The target is a core-binding (CB) domain-containing protein from Pseudomonadota.

Target sequence: METNTTSAPPKKRLDQVRDKIRFKHYGLSTEDTDVSWIKQFILFNAKRHPTKMGAAEVERFLTYLATERHVSSSTQNQALSAILFLYRDVLAVQWPWLDGMVELRRSSAV

Starting antibody Fv, with VH and VL each numbered sequentially: VH: EVQLVQSGAEVKKPGESLKISCKGSGYTFTDYYIGWVRQMPGKGLEWMGMIYMDPNVRYYSEKFKVQVTISADKSISTAYLQWSSLKASDTAMYYCARDIDEDGTGYEYWGQGTLVTVSS VL: DIVMTQTPLSLSVTPGQPASISCRSSQSLDLSLGYRSLHWYLQKPGQSPQLLIYEVSNRASGVPDRFSGSGSGTDFTLKISRVEAEDVGVYYCMQDVDIVATFGQGTKVEIK

All structures and binding effects described here come from computation rather than measurement.

Problem: What does VH Gly104Trp/VL Val97Glu, in CDR-H3 and CDR-L3, do to the starting design?

Solution: Predicted binding is about the same, so neither edit is kept. VH Trp104 retains glycine's backbone hydrogen bond to target Lys47 and adds packing against Lys12. VL Glu97 forms a salt bridge with target Lys52, which valine only grazes. Extra contacts need not make a better design.

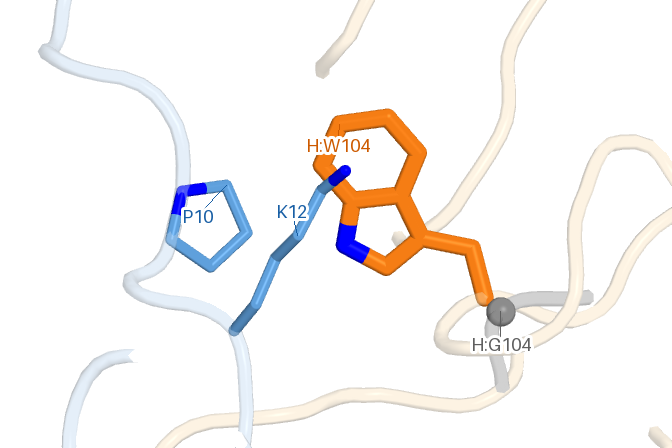
VH Gly104Trp is shown with the old residue in gray, the new in orange, and target Pro10 and Lys12 in blue. These views use one predicted model apiece and draw its polar contacts as dashes; the text goes by what most predictions agree on, which may be fewer bonds.

Problem: How does VH Asp99Tyr, in CDR-H3, fare?

Solution: It is predicted to diminish binding and is dropped. Aspartate forms a salt bridge with target Lys47, which neutral, bulky tyrosine cannot replace. The mutant has no reliable bound structure, so this explanation is an inference.

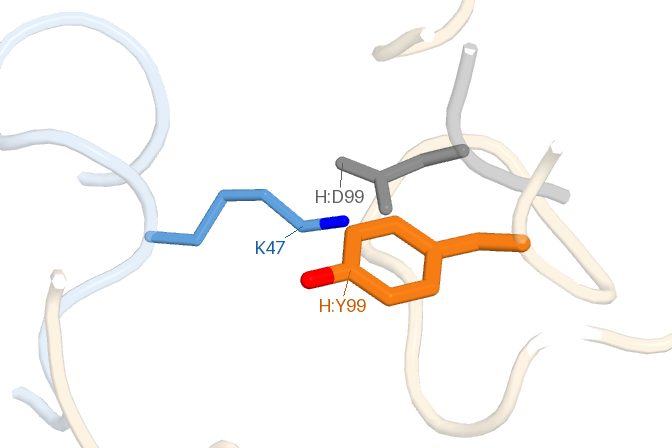
VH Asp99Tyr is shown with target Lys47.

Problem: What follows from VH Glu102Pro/VL Ile99Gly, in CDR-H3 and CDR-L3?

Solution: The modelled interface holds roughly steady, and the edits are set aside. VH Pro102 gives up glutamate's packing and salt bridge with target Lys39 but makes a backbone hydrogen bond to Lys47. VL Gly99 only brushes target Arg48, where isoleucine packs. Either these side-chain contacts are dispensable or the gains offset their loss.

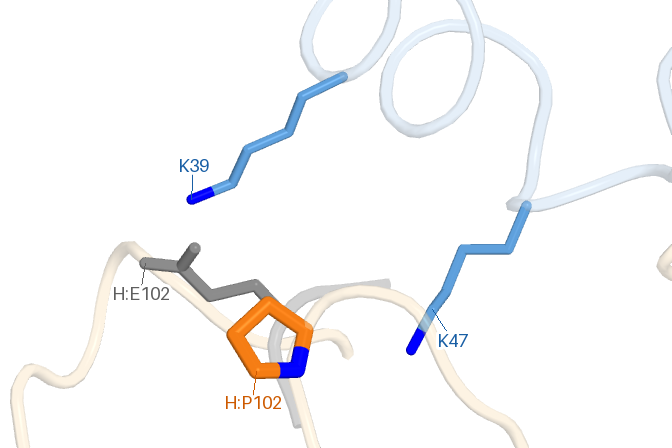
VH Glu102Pro is shown with target Lys39 and Lys47.

Problem: What is the effect of VH Tyr59Asn/Asp101Asn, in CDR-H2 and CDR-H3?

Solution: The modelled interface deteriorates, so the starting design stays. There, VH Tyr59 rests against target Ala46 and VH Asp101 pairs with target Lys12. The mutant cannot be placed with confidence, and losing the ring, the charge or both could be responsible.

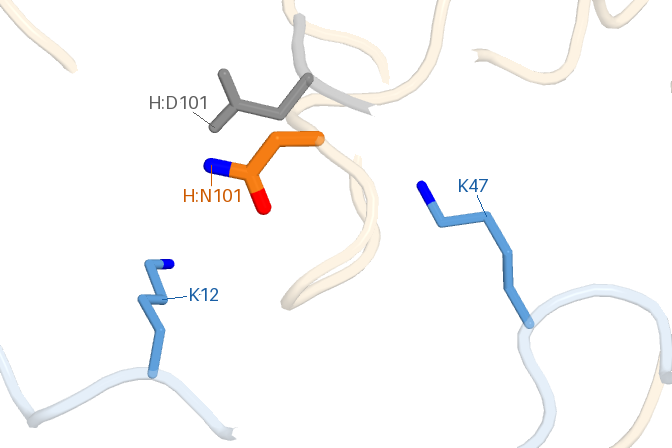
VH Asp101Asn is shown with target Lys12 and Lys47.

Problem: How does VH Tyr33Ser/VL Asp98Thr, in CDR-H1 and CDR-L3, compare?

Solution: The pair is predicted to diminish binding and is discarded. VH Tyr33 hydrogen-bonds to the backbone of target Leu43 and Ala46 and packs against both, as well as Lys47. VL Asp98 forms a salt bridge with target Arg48 and touches Lys52. The new geometry is uncertain, but serine lacks the reach and threonine the charge to reproduce these interactions.

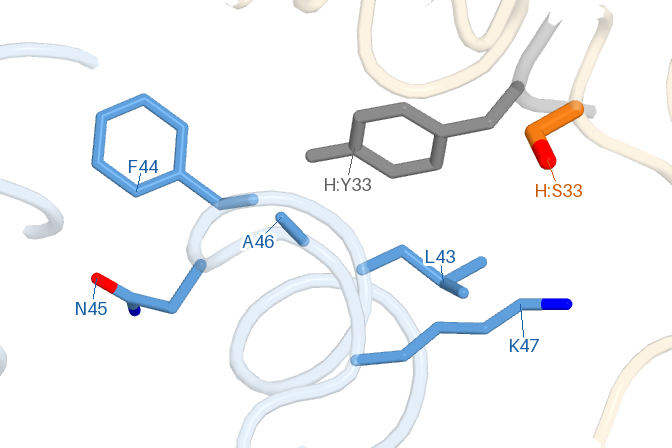
VH Tyr33Ser is shown with target Leu43 through Lys47.

Problem: What happens with VH Asp31Leu/VL Leu33Tyr, in CDR-H1 and CDR-L1?

Solution: Predicted binding hardly moves, and neither edit is retained. VH position 31 only skims target Leu43 with either side chain. VL Tyr33 keeps leucine's contact with target Gln16 and exchanges packing against Leu91 for a hydrogen bond to the Val90 backbone, apparently an even trade.

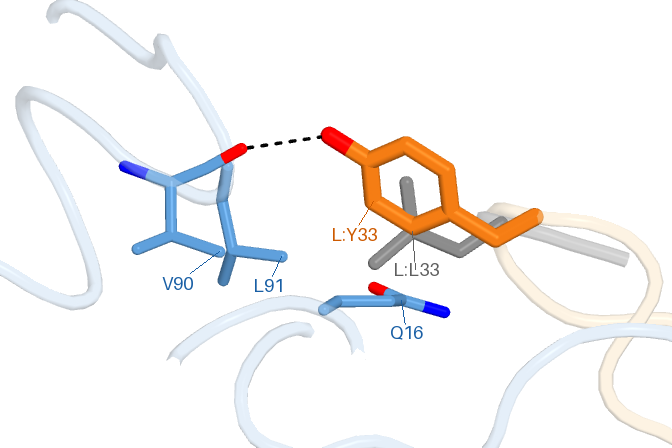
VL Leu33Tyr is shown with target Gln16, Val90 and Leu91.

Problem: What does VH Gly104Phe do on its own in CDR-H3?

Solution: The modelled interface is about as good as before, so glycine stays. The backbone hydrogen bond to target Lys47 survives, as it does with tryptophan, which may explain the tolerance for large rings here. Elsewhere, contacts form with target Lys12 and Arg13, while VH Glu102 loses its salt bridge to target Lys39.

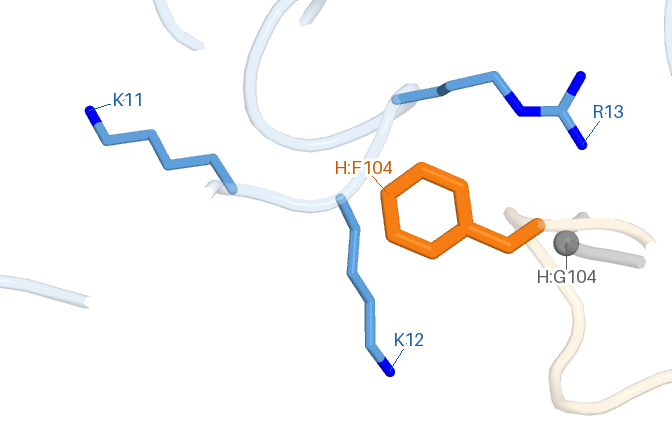
VH Gly104Phe is shown with target Lys11, Lys12 and Arg13.

Problem: What comes of VL Leu31Ile/Ser32Val, in CDR-L1?

Solution: The modelled interface deteriorates, and both edits are dropped. VL Leu31 lies against target His49, while VL Ser32 makes a backbone hydrogen bond to that histidine and touches target Thr51. Adjacent beta-branched side chains might distort this loop, though there is no dependable structure of the mutant to confirm it.

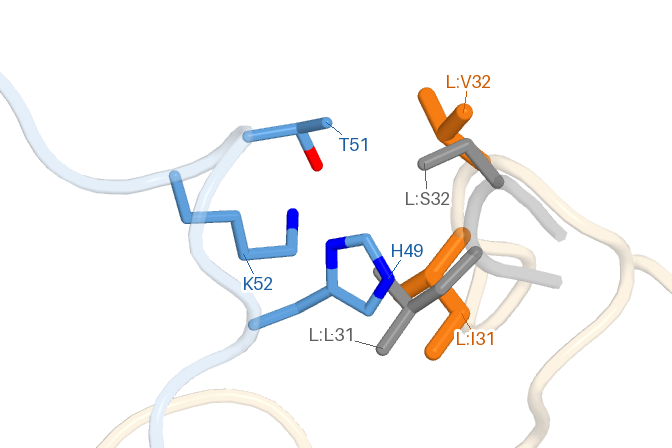
VL Leu31Ile/Ser32Val is shown with target His49, Thr51 and Lys52.

Problem: How does VH Pro55Phe/VL Ser37Pro, in CDR-H2 and CDR-L1, fare?

Solution: It is predicted to boost binding and becomes the best design so far. VH Pro55 contacts target Phe44 and Tyr64, and phenylalanine extends that packing to Gln40 and Leu43. Neighboring VH Asp54 gains a salt bridge with target Arg69. An aromatic ring plausibly suits this largely hydrophobic helical surface. VL position 37 makes no stable target contact in either form, but an indirect contribution cannot be excluded.

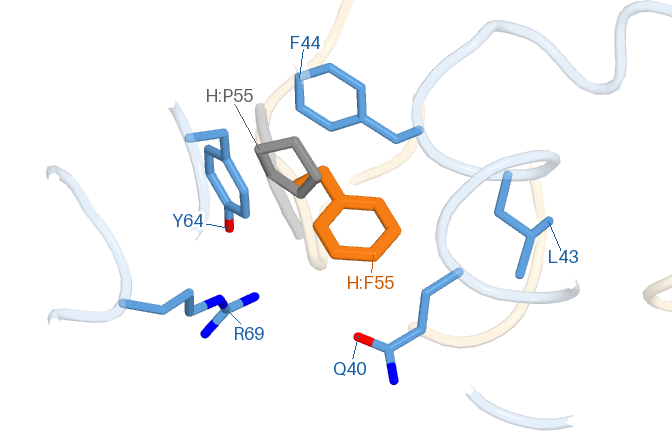
VH Pro55Phe is shown with target Gln40, Leu43, Phe44, Tyr64 and Arg69.

Problem: What does VL Val97Leu, in CDR-L3, do to the best design so far?

Solution: The modelled interface improves greatly, and the edit is carried forward. Local contacts do not explain this, since leucine, like valine, scarcely reaches target Lys52. Elsewhere, target Arg13 gains a hydrogen bond from VH Thr105 and a salt bridge from VL Glu55, while VL Leu33 shifts from target Arg13 to Pro50. Leucine may act by changing how the loops sit.

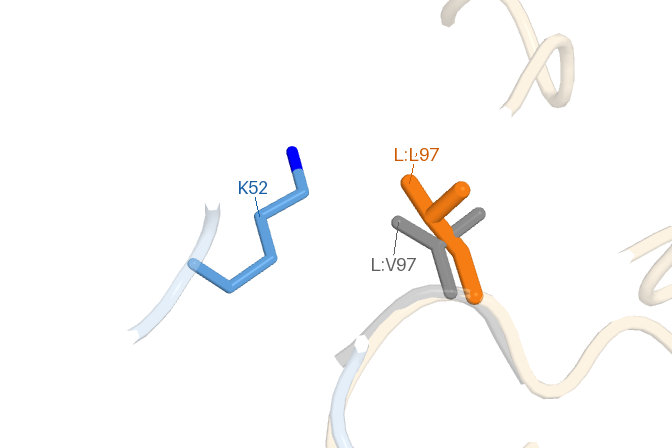
VL Val97Leu is shown with target Lys52.

Problem: What is the effect of VL Asp98Tyr, one position along CDR-L3?

Solution: It is predicted to diminish binding sharply and is rejected. Aspartate lies against target Arg48 and Lys52 and forms a salt bridge with the arginine. No trustworthy arrangement emerges for the mutant, but a large neutral ring probably fits poorly at this positively charged spot.

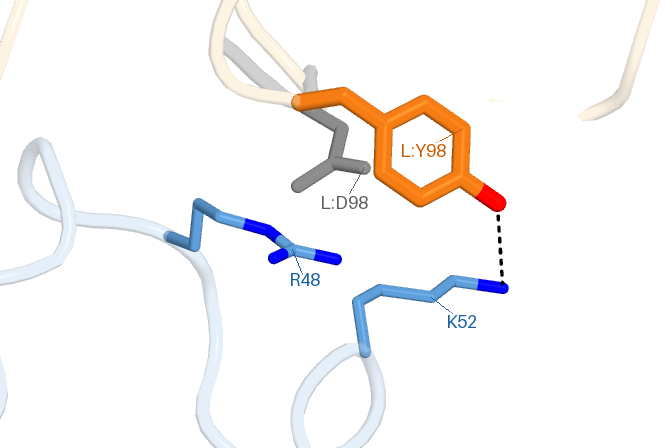
VL Asp98Tyr is shown with target Arg48 and Lys52.

Problem: What happens with VL Ser32Asp/Asp98Glu, in CDR-L1 and CDR-L3?

Solution: The modelled interface deteriorates severely, so neither edit is kept. VL Asp32 retains the backbone hydrogen bond to target His49 but loses serine's side-chain bond. VL Glu98 pairs with target Lys52 instead of Arg48. Despite some new contacts, the links from VH Thr105 and VL Glu55 to target Arg13 also disappear. Charge alone may not suffice at VL position 98, although the edits' effects cannot be separated.

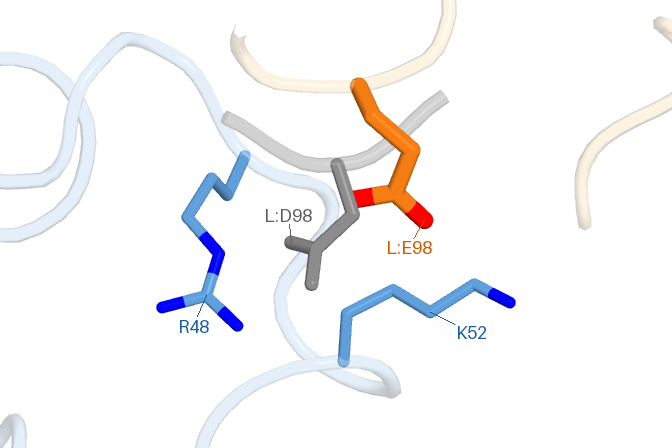
VL Asp98Glu is shown with target Arg48 and Lys52.

Problem: How does VH Glu102Asp/VL Leu97Phe, in CDR-H3 and CDR-L3, compare?

Solution: This mutant is predicted to diminish binding and is set aside. VH Asp102 keeps the salt bridge to target Lys39 but loses the backbone hydrogen bond that glutamate now makes to Lys47. VL Phe97 meets target Lys52 more fully than leucine does. Target Arg13 exchanges VH Thr105 and VL Glu55 for VH Asp103 and VL Leu33, possibly a poorer arrangement that either edit could cause.

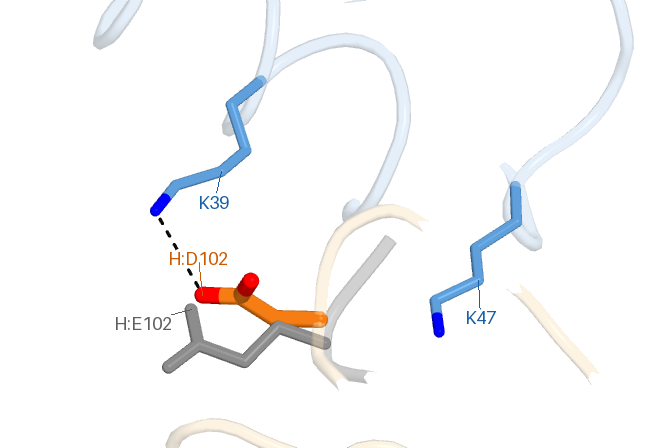
VH Glu102Asp is shown with target Lys39 and Lys47.

Problem: What follows from VH Tyr33Ser/Asp54Lys, in CDR-H1 and CDR-H2?

Solution: The modelled interface deteriorates, and the edits are discarded. Neither new residue holds a lasting contact. Serine forfeits tyrosine's interactions with target Leu43, Ala46 and Lys47, while lysine replaces the salt-bridge partner of target Arg69 with a like charge. Either loss could account for the result.

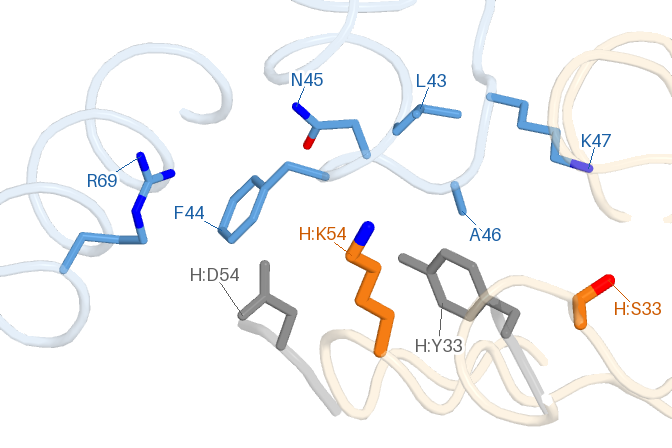
VH Tyr33Ser/Asp54Lys is shown with target Leu43 through Lys47 and Arg69.

Problem: What comes of VH Tyr52Met/VL Leu31His, in CDR-H2 and CDR-L1?

Solution: The pair is predicted to diminish binding greatly and is dropped. VH Tyr52 packs against target Leu43, and VL Leu31 against target His49. Flexible methionine and more polar histidine may reproduce that packing poorly, but the mutant's placement is too uncertain to tell.

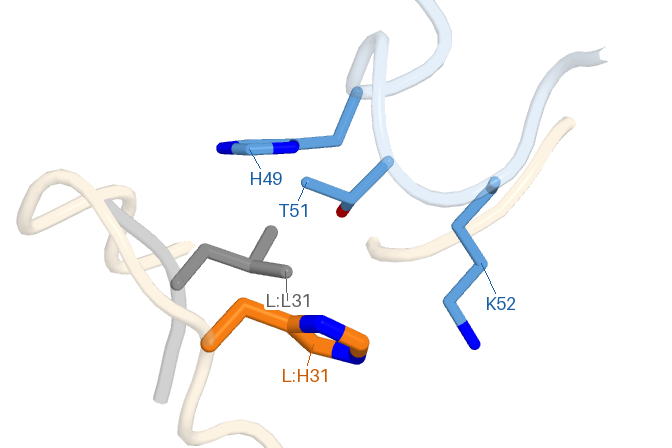
VL Leu31His is shown with target His49, Thr51 and Lys52.

Problem: What does VH Met53Ala/VL Tyr35Trp, in CDR-H2 and CDR-L1, do?

Solution: It is predicted to boost binding, and both edits are kept. VL Tyr35 packs against target Arg13, Arg48, His49 and Pro50. Tryptophan preserves those contacts, reaches target Ile42 and hydrogen-bonds to the Arg13 backbone. Its larger ring, which carries a hydrogen-bond donor, plausibly fills this site better. VH position 53 has no persistent target contact before or after, but may contribute indirectly.

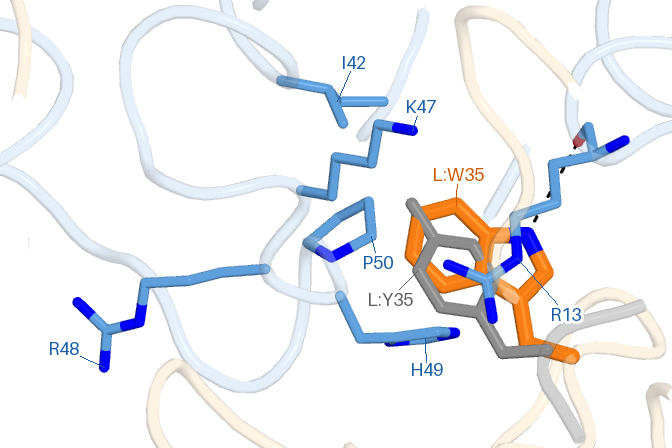
VL Tyr35Trp is shown with target Arg13, Ile42 and Lys47 through Pro50.

The best design overall carries VH Met53Ala/Pro55Phe and VL Tyr35Trp/Ser37Pro/Val97Leu. Its interface is modelled with confidence, and it is predicted to bind far better than the starting design.

Final sequence: VH: EVQLVQSGAEVKKPGESLKISCKGSGYTFTDYYIGWVRQMPGKGLEWMGMIYADFNVRYYSEKFKVQVTISADKSISTAYLQWSSLKASDTAMYYCARDIDEDGTGYEYWGQGTLVTVSS VL: DIVMTQTPLSLSVTPGQPASISCRSSQSLDLSLGWRPLHWYLQKPGQSPQLLIYEVSNRASGVPDRFSGSGSGTDFTLKISRVEAEDVGVYYCMQDLDIVATFGQGTKVEIK

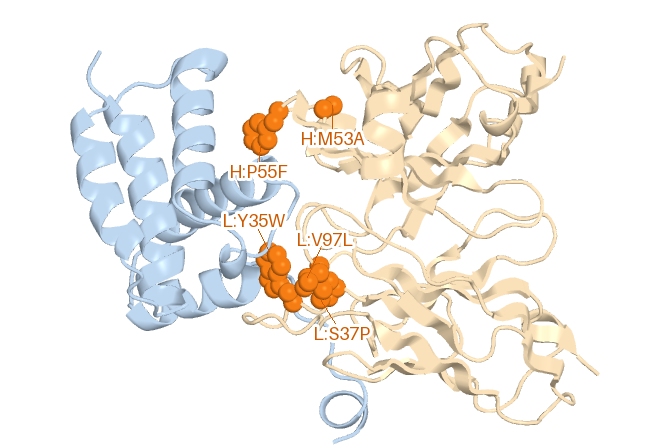
The whole final complex is shown with the target in pale blue, the binder in pale orange, and side chains that differ from the start as orange spheres.

The predictions favor a binder that covers the target from Leu43 to Pro50 with aromatic and hydrophobic side chains and meets nearby positive charges with acidic ones. The favored rings are VH Tyr33, Tyr52, Phe55 and Tyr59 around target Leu43, Phe44 and Ala46, together with VL Trp35 between target Arg13 and the Arg48 to Pro50 stretch. VL Leu31 and Ser32 supply packing and hydrogen bonds at target His49. The best-supported charge pairs are VH Asp99 with target Lys47 and VL Asp98 with target Arg48, while VH Asp54, VH Asp101 and VL Glu55 meet target Arg69, Lys12 and Arg13, respectively. Leucine is preferred at VL position 97, apparently for indirect reasons. Many of the other preferences rest on paired edits and are less certain.

The predictions disfavor putting tyrosine in place of VH Asp99 or VL Asp98. They also disfavor the combinations that strip the VH tyrosine rings or alter VL Leu31 and Ser32, even conservatively. Adding bulk at VH position 104 brings no predicted gain, so new contacts alone are not a reason to keep an edit.